# A minibinder interface on a Streptomyces DSBA-like protein

A tryptophan lies on a strand of the target, a DSBA-like thioredoxin domain-containing protein from Streptomyces, in a site that also offers a methionine, a valine and several charged side chains. An 81-residue minibinder was varied against this surface. The structures and binding effects described here, however plausible, were computed rather than measured.

Target sequence: MFAEFAVISLARPRPFREPECMPSGMGWRRWVRQALPRRTARTCCWYHGGDWHAVSAMALDVLNRAWAQGIAAEDMEEFAVAHAAAAGADRWQSEALATLFSVSDAIQPASESGYVNGQHRSQAMLEAGVRRTVVLWIVPAT

Starting binder sequence: MEEKILEAAKKYSGLSAKELHEKVKQFLKENGFEVLNQQPPVDDDEGIDLAYLVRDKNGAAYVLIEKNKKGEISVVFRYAQ

Modelled complex:
């Protein structure tokens, strides 16, 4: 199920793509939380290509509106894209929002301290100082 | 259920985020919920933030608990759709 989640509570991201702008396993992570949040779009990669604060705000609004309307999990991506269009979101924002509500691409924290998916977006949101986002929690069959 | 969770959270509102997290988790278990997953507790400049994925006889549910710096507590309880 899609749910609200605090970005700082996500497991430590270990991004493996874009090593020059998203270093993995380095000690700089202690500084991101204290001194160096990134808030402006950059051209180094897609993950830094836009305003994650705007995307996360739309994602939380989508989550609440979809709940109120009874939108099923498999319809959430289409619902989110329609919401972004109505809100006048730019192409990058609409794409980023769609990835948060894609069952295949969503941020999926593991039951232990890790990820099924979403480490690069989690890293970008943490760097930007985004407080809350949307994740897909996997409900075990039993 | 939101009202019961809210009352429980208010009862423990003087505790640290880590302690409140454990008390709320125990309350959920005592009230027929299996805790399937959890957000590590947050205590920052905006307050305390707790979240749980739970399951009971009716299905999976999401629980969000926020306590702001004024001590005001809000609870969201939502069954999966």
């Amino acid at each position: 199920m899609f749910a609200e989640f605090a970005v700082i509570s996500l497991a430590r991201p270990r991004p493996f793509r874009e090593p020059e702008c998203m270093p993995s396993g380095m000690g700089w992570r202690r500084w991101v939380r204290q001194a160096l949040p990134r808030r402006t779009a950059r051209t180094c990669c897609w993950y830094h290509g836009g305003d994650w604060h705007a995307v996360s705000a739309m994602a939380l609004d989508v989550l609440n509106r979809a709940w109120a309307q009874g939108i099923a999990a498999e319809d959430m991506e289409e619902f989110a894209v329609a919401h972004a269009a109505a809100a006048g979101a730019d192409r990058w924002q609409s794409e980023a929002l769609a990835t948060l509500f894609s069952v295949s691409d969503a941020i999926q924290p593991a039951s232990e301290s890790g990820y099924v998916n979403g480490q690069h977006r989690s890293q970008a949101m943490l760097e930007a100082g985004v407080r809350r986002t949307v994740v897909l929690w996997i409900v075990p069959a039993t | 259920m939101e009202e019961k969770i809210l009352e429980a959270a208010k009862k423990y509102s003087g505790l640290s985020a880590k302690e409140l997290h454990e008390k709320v988790k125990q309350f959920l278990k005592e009230n027929g919920f299996e805790v399937l997953n959890q957000q590590p507790p947050v205590d920052d400049d905006e307050g305390i933030d707790l979240a749980y994925l739970v399951r009971d006889k009716n299905g999976a549910a999401y629980v969000l608990i926020e306590k702001n710096k004024k001590g005001e507590i809000s609870v969201v309880f939502r069954y999966a759709q």

Initially, the binder's strands covered target Met1, Trp137 and Val139, while a loop ran past target Ile8, Ser9 and Arg131. Each variant was made from, and compared with, the best design so far, termed the incumbent.

## The loop and the sheet face

The first variant changed binder Val42, a loop residue resting on target Ile8, to Asn. The predicted change in binding was a decrease. No reliable pose emerged, but a polar amide plausibly made a poor partner for isoleucine.

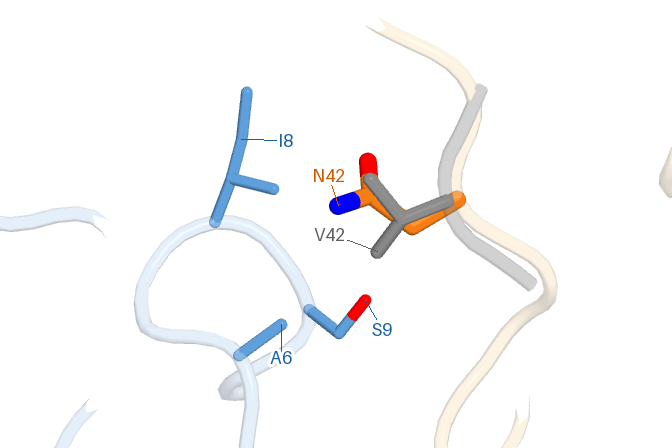
Val42 to Asn overlaid on the earlier pose near target Ile8, with the old side chain gray, the new one orange and target residues blue. The close-ups each come from a single predicted structure, whose polar contacts are dashed; the text counts only contacts that most of the models share.

Binder Arg55 and Gln81 were both mutated to Tyr. Arg55 had hydrogen-bonded to the backbone of target Pro140, and Gln81 to that of target Trp67 and Ile71. With both tyrosines introduced, the modelled complex was weaker. Its geometry was uncertain, and losing either residue's backbone bonds could have contributed.

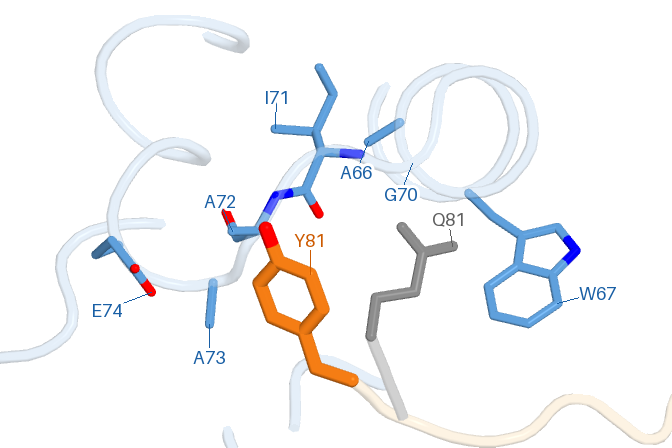
Gln81 to Tyr overlaid on the earlier pose near target Trp67, Gly70 and Ile71.

In the binder's sheet, Leu36 to Phe was paired with Leu53 to Glu. Leu36 had grazed target Val139 and Pro140, whereas Leu53 lay against target Met1, Trp137 and Val139. Predicted affinity declined from the incumbent's. The binder could not be placed confidently; a carboxylate on a nonpolar patch was a likely penalty, although neither mutation was tested alone.

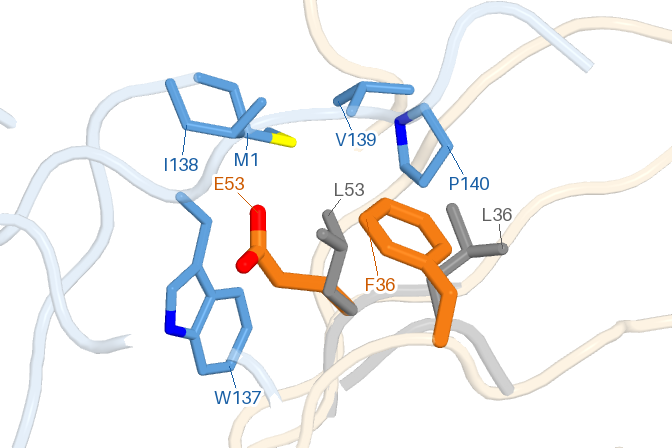
Leu53 to Glu and Leu36 to Phe overlaid on the earlier pose near target Met1, Trp137 and Val139.

Binder Glu46 to Trp accompanied Arg78 to Thr. The loop glutamate had formed a salt bridge with target Arg131, while the strand arginine contacted target Asn64 and Trp67. The computed effect was a decrease in binding. No dependable pose was obtained, so the missing charge pair was only one possible cause. The starting design remained the incumbent.

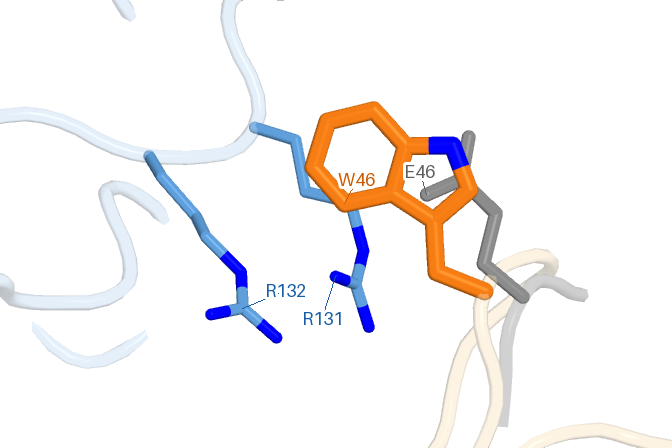
Glu46 to Trp overlaid on the earlier pose near target Arg131 and Arg132.

## Along the target's amino-terminal segment

On the binder's central strands, Tyr52 to Phe was combined with Leu64 to Arg. The original residues had scarcely reached target Trp137 and Glu4, respectively. When these mutations were introduced, the predicted complex was far tighter, and both were carried forward.

Phe52 remained peripheral, but Arg64 formed a salt bridge with target Glu4 and hydrogen-bonded to its backbone. These gains may have outweighed the nearby positive charge of target Arg132 and the loss of contacts from binder Arg78 to target Asn64 and from binder Gln81 to target Trp67.

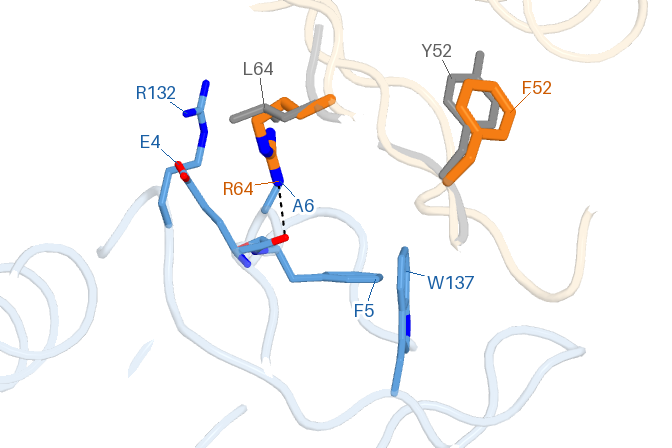
Leu64 to Arg and Tyr52 to Phe with target Glu4, Arg132 and Trp137.

Binder Pro40, which touched target Ser9 and bonded to it through the loop backbone, was mutated to Arg. Predicted affinity hardly departed from that of the incumbent, which was retained. Arginine added hydrogen bonds to the backbone of target Ile8, Ser9, Leu10 and Glu112, perhaps offset by the cost of ordering a flexible side chain.

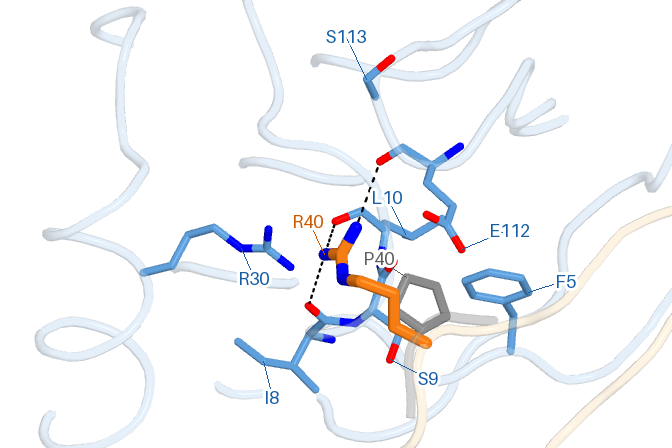
Pro40 to Arg with target Ile8, Ser9, Leu10 and Glu112.

Binder Gln38 to Ser shortened a first-strand residue that only skimmed target Phe5 and Trp137. Essentially no change in binding was predicted, and the mutation was dropped. Serine still grazed Trp137, and binder Tyr62 regained packing against target Glu4. The glutamine had apparently contributed little here.

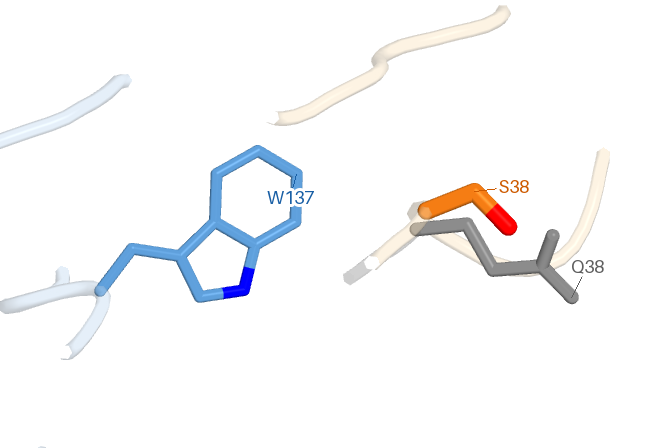
Gln38 to Ser beside target Trp137.

## Contacts with the target's helices

Binder Arg78, lying against target Trp67 from the fourth strand, was mutated to His. With histidine introduced, the modelled complex was tighter, and this variant became the incumbent. His78 touched the same tryptophan, so the contacts did not explain the gain, although a compact ring may have cost less to immobilize.

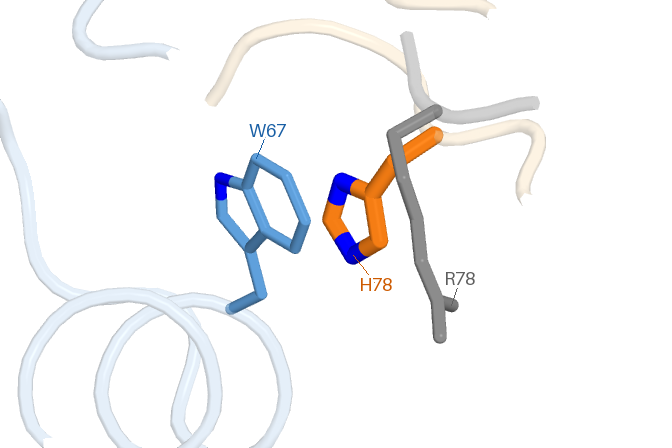
Arg78 to His beside target Trp67.

Binder Val42 to Met lengthened the loop side chain that met target Ile8. Predicted affinity fell far below the incumbent's. Methionine kept that contact and also reached target Ala6. Together with the asparagine result, this suggested that the position needed compactness as well as hydrophobicity.

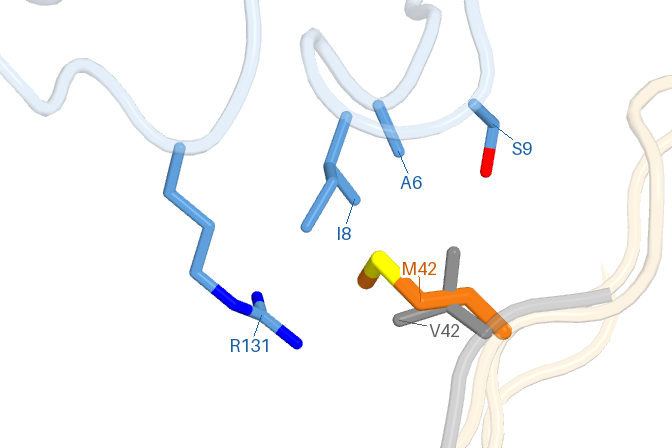
Val42 to Met with target Ala6 and Ile8.

## The central strands and the binder's tail

Binder Gln38 to Leu was combined with Ala60 to Asn. Gln38 had brushed target Trp137, and Ala60 sat against target Val139. The predicted change was a large decrease in binding. Leu38 remained marginal, Asn60 scarcely met Val139, and binder Arg55 lost its bond to target Pro140. A larger, polar residue may have disturbed the alanine's close fit, but the two effects were not separated.

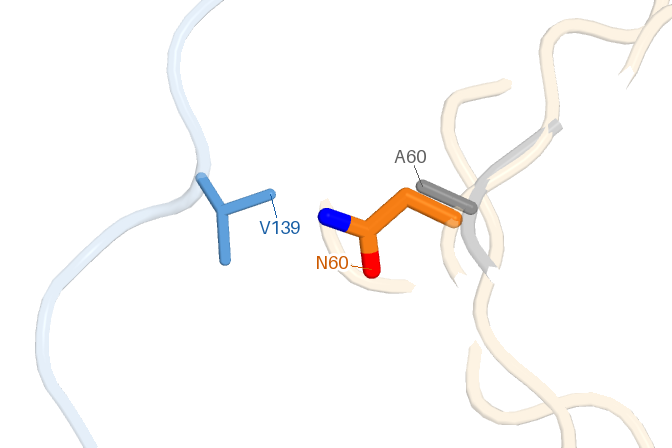
Ala60 to Asn beside target Val139.

Binder Arg64 to Leu reverted the residue paired with target Glu4, leaving Phe52 in place. When leucine was restored, the computed complex was far weaker. No reliable pose remained. This variant isolated the arginine's importance, which probably arose from a salt bridge and backbone hydrogen bond that leucine could not supply.

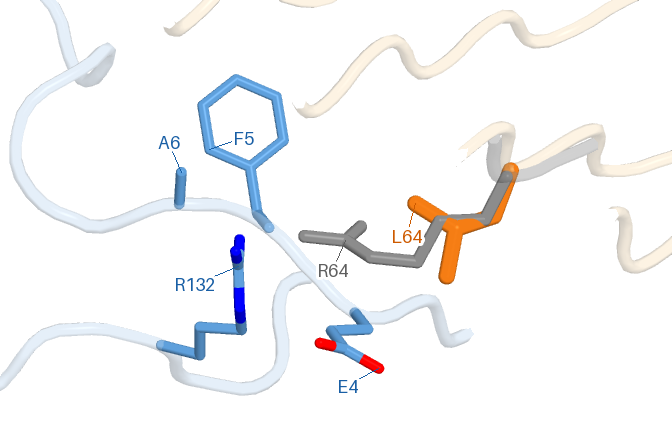
Arg64 to Leu with target Glu4 and Arg132.

Binder Leu53 to Ile came with Ala80 to Met. Both original residues touched target Met1, and Leu53 also covered target Trp137 and Val139. Expected affinity declined sharply from the incumbent's. All these contacts persisted and Met80 additionally reached Val139, leaving the loss unexplained; altered branching or added bulk may have strained the fit.

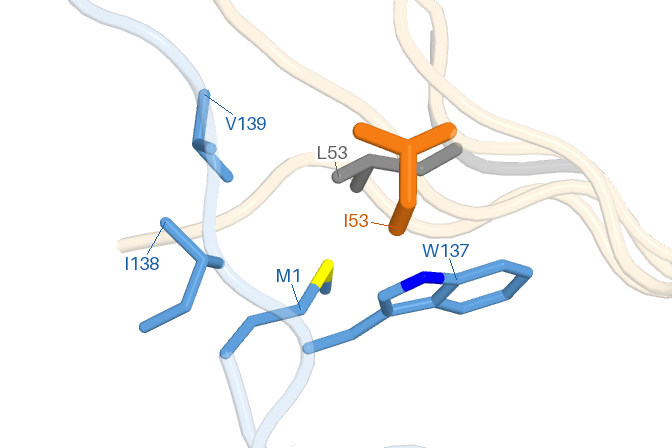
Leu53 to Ile with target Met1, Trp137 and Val139.

Binder Ala80, in the tail against target Met1, was then mutated to Ser alone. Computed binding showed no appreciable change, and the incumbent stood. Serine preserved the contact, suggesting that a small polar group was tolerated there.

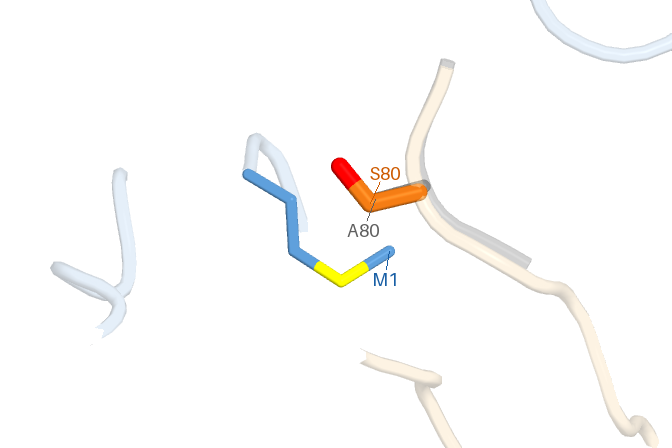
Ala80 to Ser beside target Met1.

On the binder's third strand, Ala61 to Tyr accompanied Arg64 to Leu. Ala61 had hardly touched target Met1, while Arg64 engaged target Glu4. With both introduced, the predicted complex was far weaker. Its pose was unresolved, as with the reversion alone, so the tyrosine apparently could not compensate for the arginine.

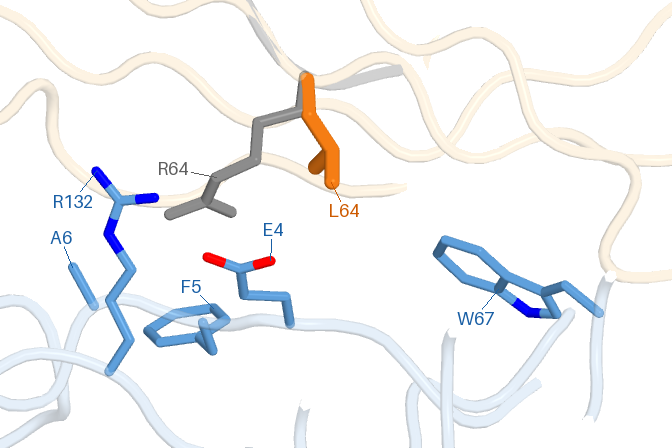
Arg64 to Leu overlaid on the earlier pose near target Glu4 and Arg132.

Binder Tyr62 to His altered a third-strand residue that spanned target Met1, Ala3, Glu4, Trp67 and Trp137 and hydrogen-bonded to the Glu4 backbone. Predicted affinity declined relative to the incumbent. Histidine retained only Met1, Ala3 and Trp67, probably because it lacked the reach of tyrosine's ring and hydroxyl.

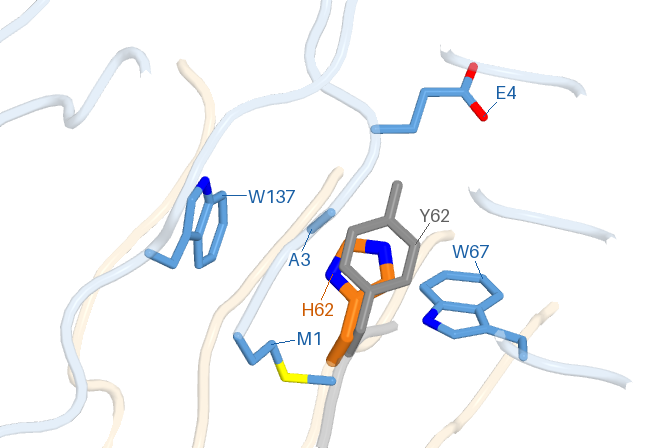
Tyr62 to His with target Met1, Ala3, Glu4, Trp67 and Trp137.

## Around target Trp137

Binder Asn37, which leaned on target Trp137 from the first strand, was mutated to Gly. The predicted change in binding was an increase, and the mutation was kept. Glycine scarcely touched the tryptophan, but binder Ala51 now lay against it, and binder Gln38 touched and hydrogen-bonded to target Glu112. Removing a side chain may have let its neighbours settle closer.

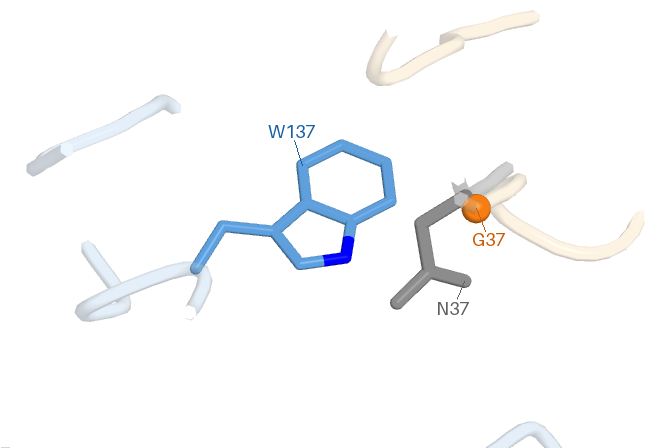
Asn37 to Gly beside target Trp137.

Binder Leu53 to Val shortened the residue covering target Met1, Trp137 and Val139. Modelled affinity dropped far below the incumbent's. Valine no longer reached Val139 and, among other shifts, binder Pro40 lost its backbone bond to target Ser9. Leucine's length and shape probably helped to seat the whole sheet.

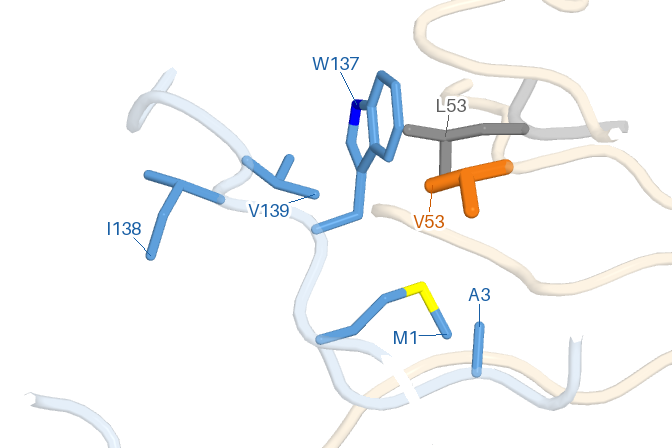
Leu53 to Val with target Met1, Trp137 and Val139.

## The whole interface

The best design carried Asn37 to Gly, Tyr52 to Phe, Leu64 to Arg and Arg78 to His. It was predicted to bind far better than the starting design, with a confidently modelled interface.

Final binder sequence: MEEKILEAAKKYSGLSAKELHEKVKQFLKENGFEVLGQQPPVDDDEGIDLAFLVRDKNGAAYVRIEKNKKGEISVVFHYAQ

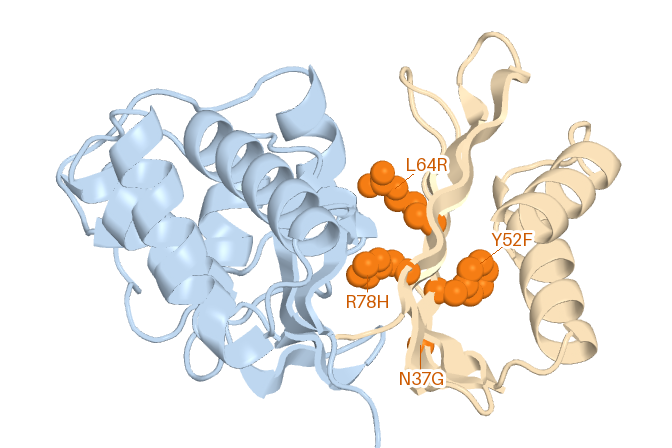
The final complex, with the target pale blue, the binder pale orange and side chains differing from the start as orange spheres.

The predictions favored a binder with Leu53 over target Met1, Trp137 and Val139, Tyr62 spanning both target tryptophans, and Arg64 paired with target Glu4. They also preferred compact Val42 against target Ile8, His78 against target Trp67, and glycine at binder position 37. Acidic binder residues faced target Arg131 and Arg132, although their contribution, like that of binder Phe52 and Ala60, was never isolated.

The predictions disfavored shortening binder positions 53 or 62, returning 64 to leucine, and placing a polar or longer side chain at 42. Paired mutations also argued, less firmly, against charge at 53 and bulk at 60 or 80. Extra contacts alone did not ensure better predicted binding, which appeared to depend on matching each side chain's shape and charge to the surface it met.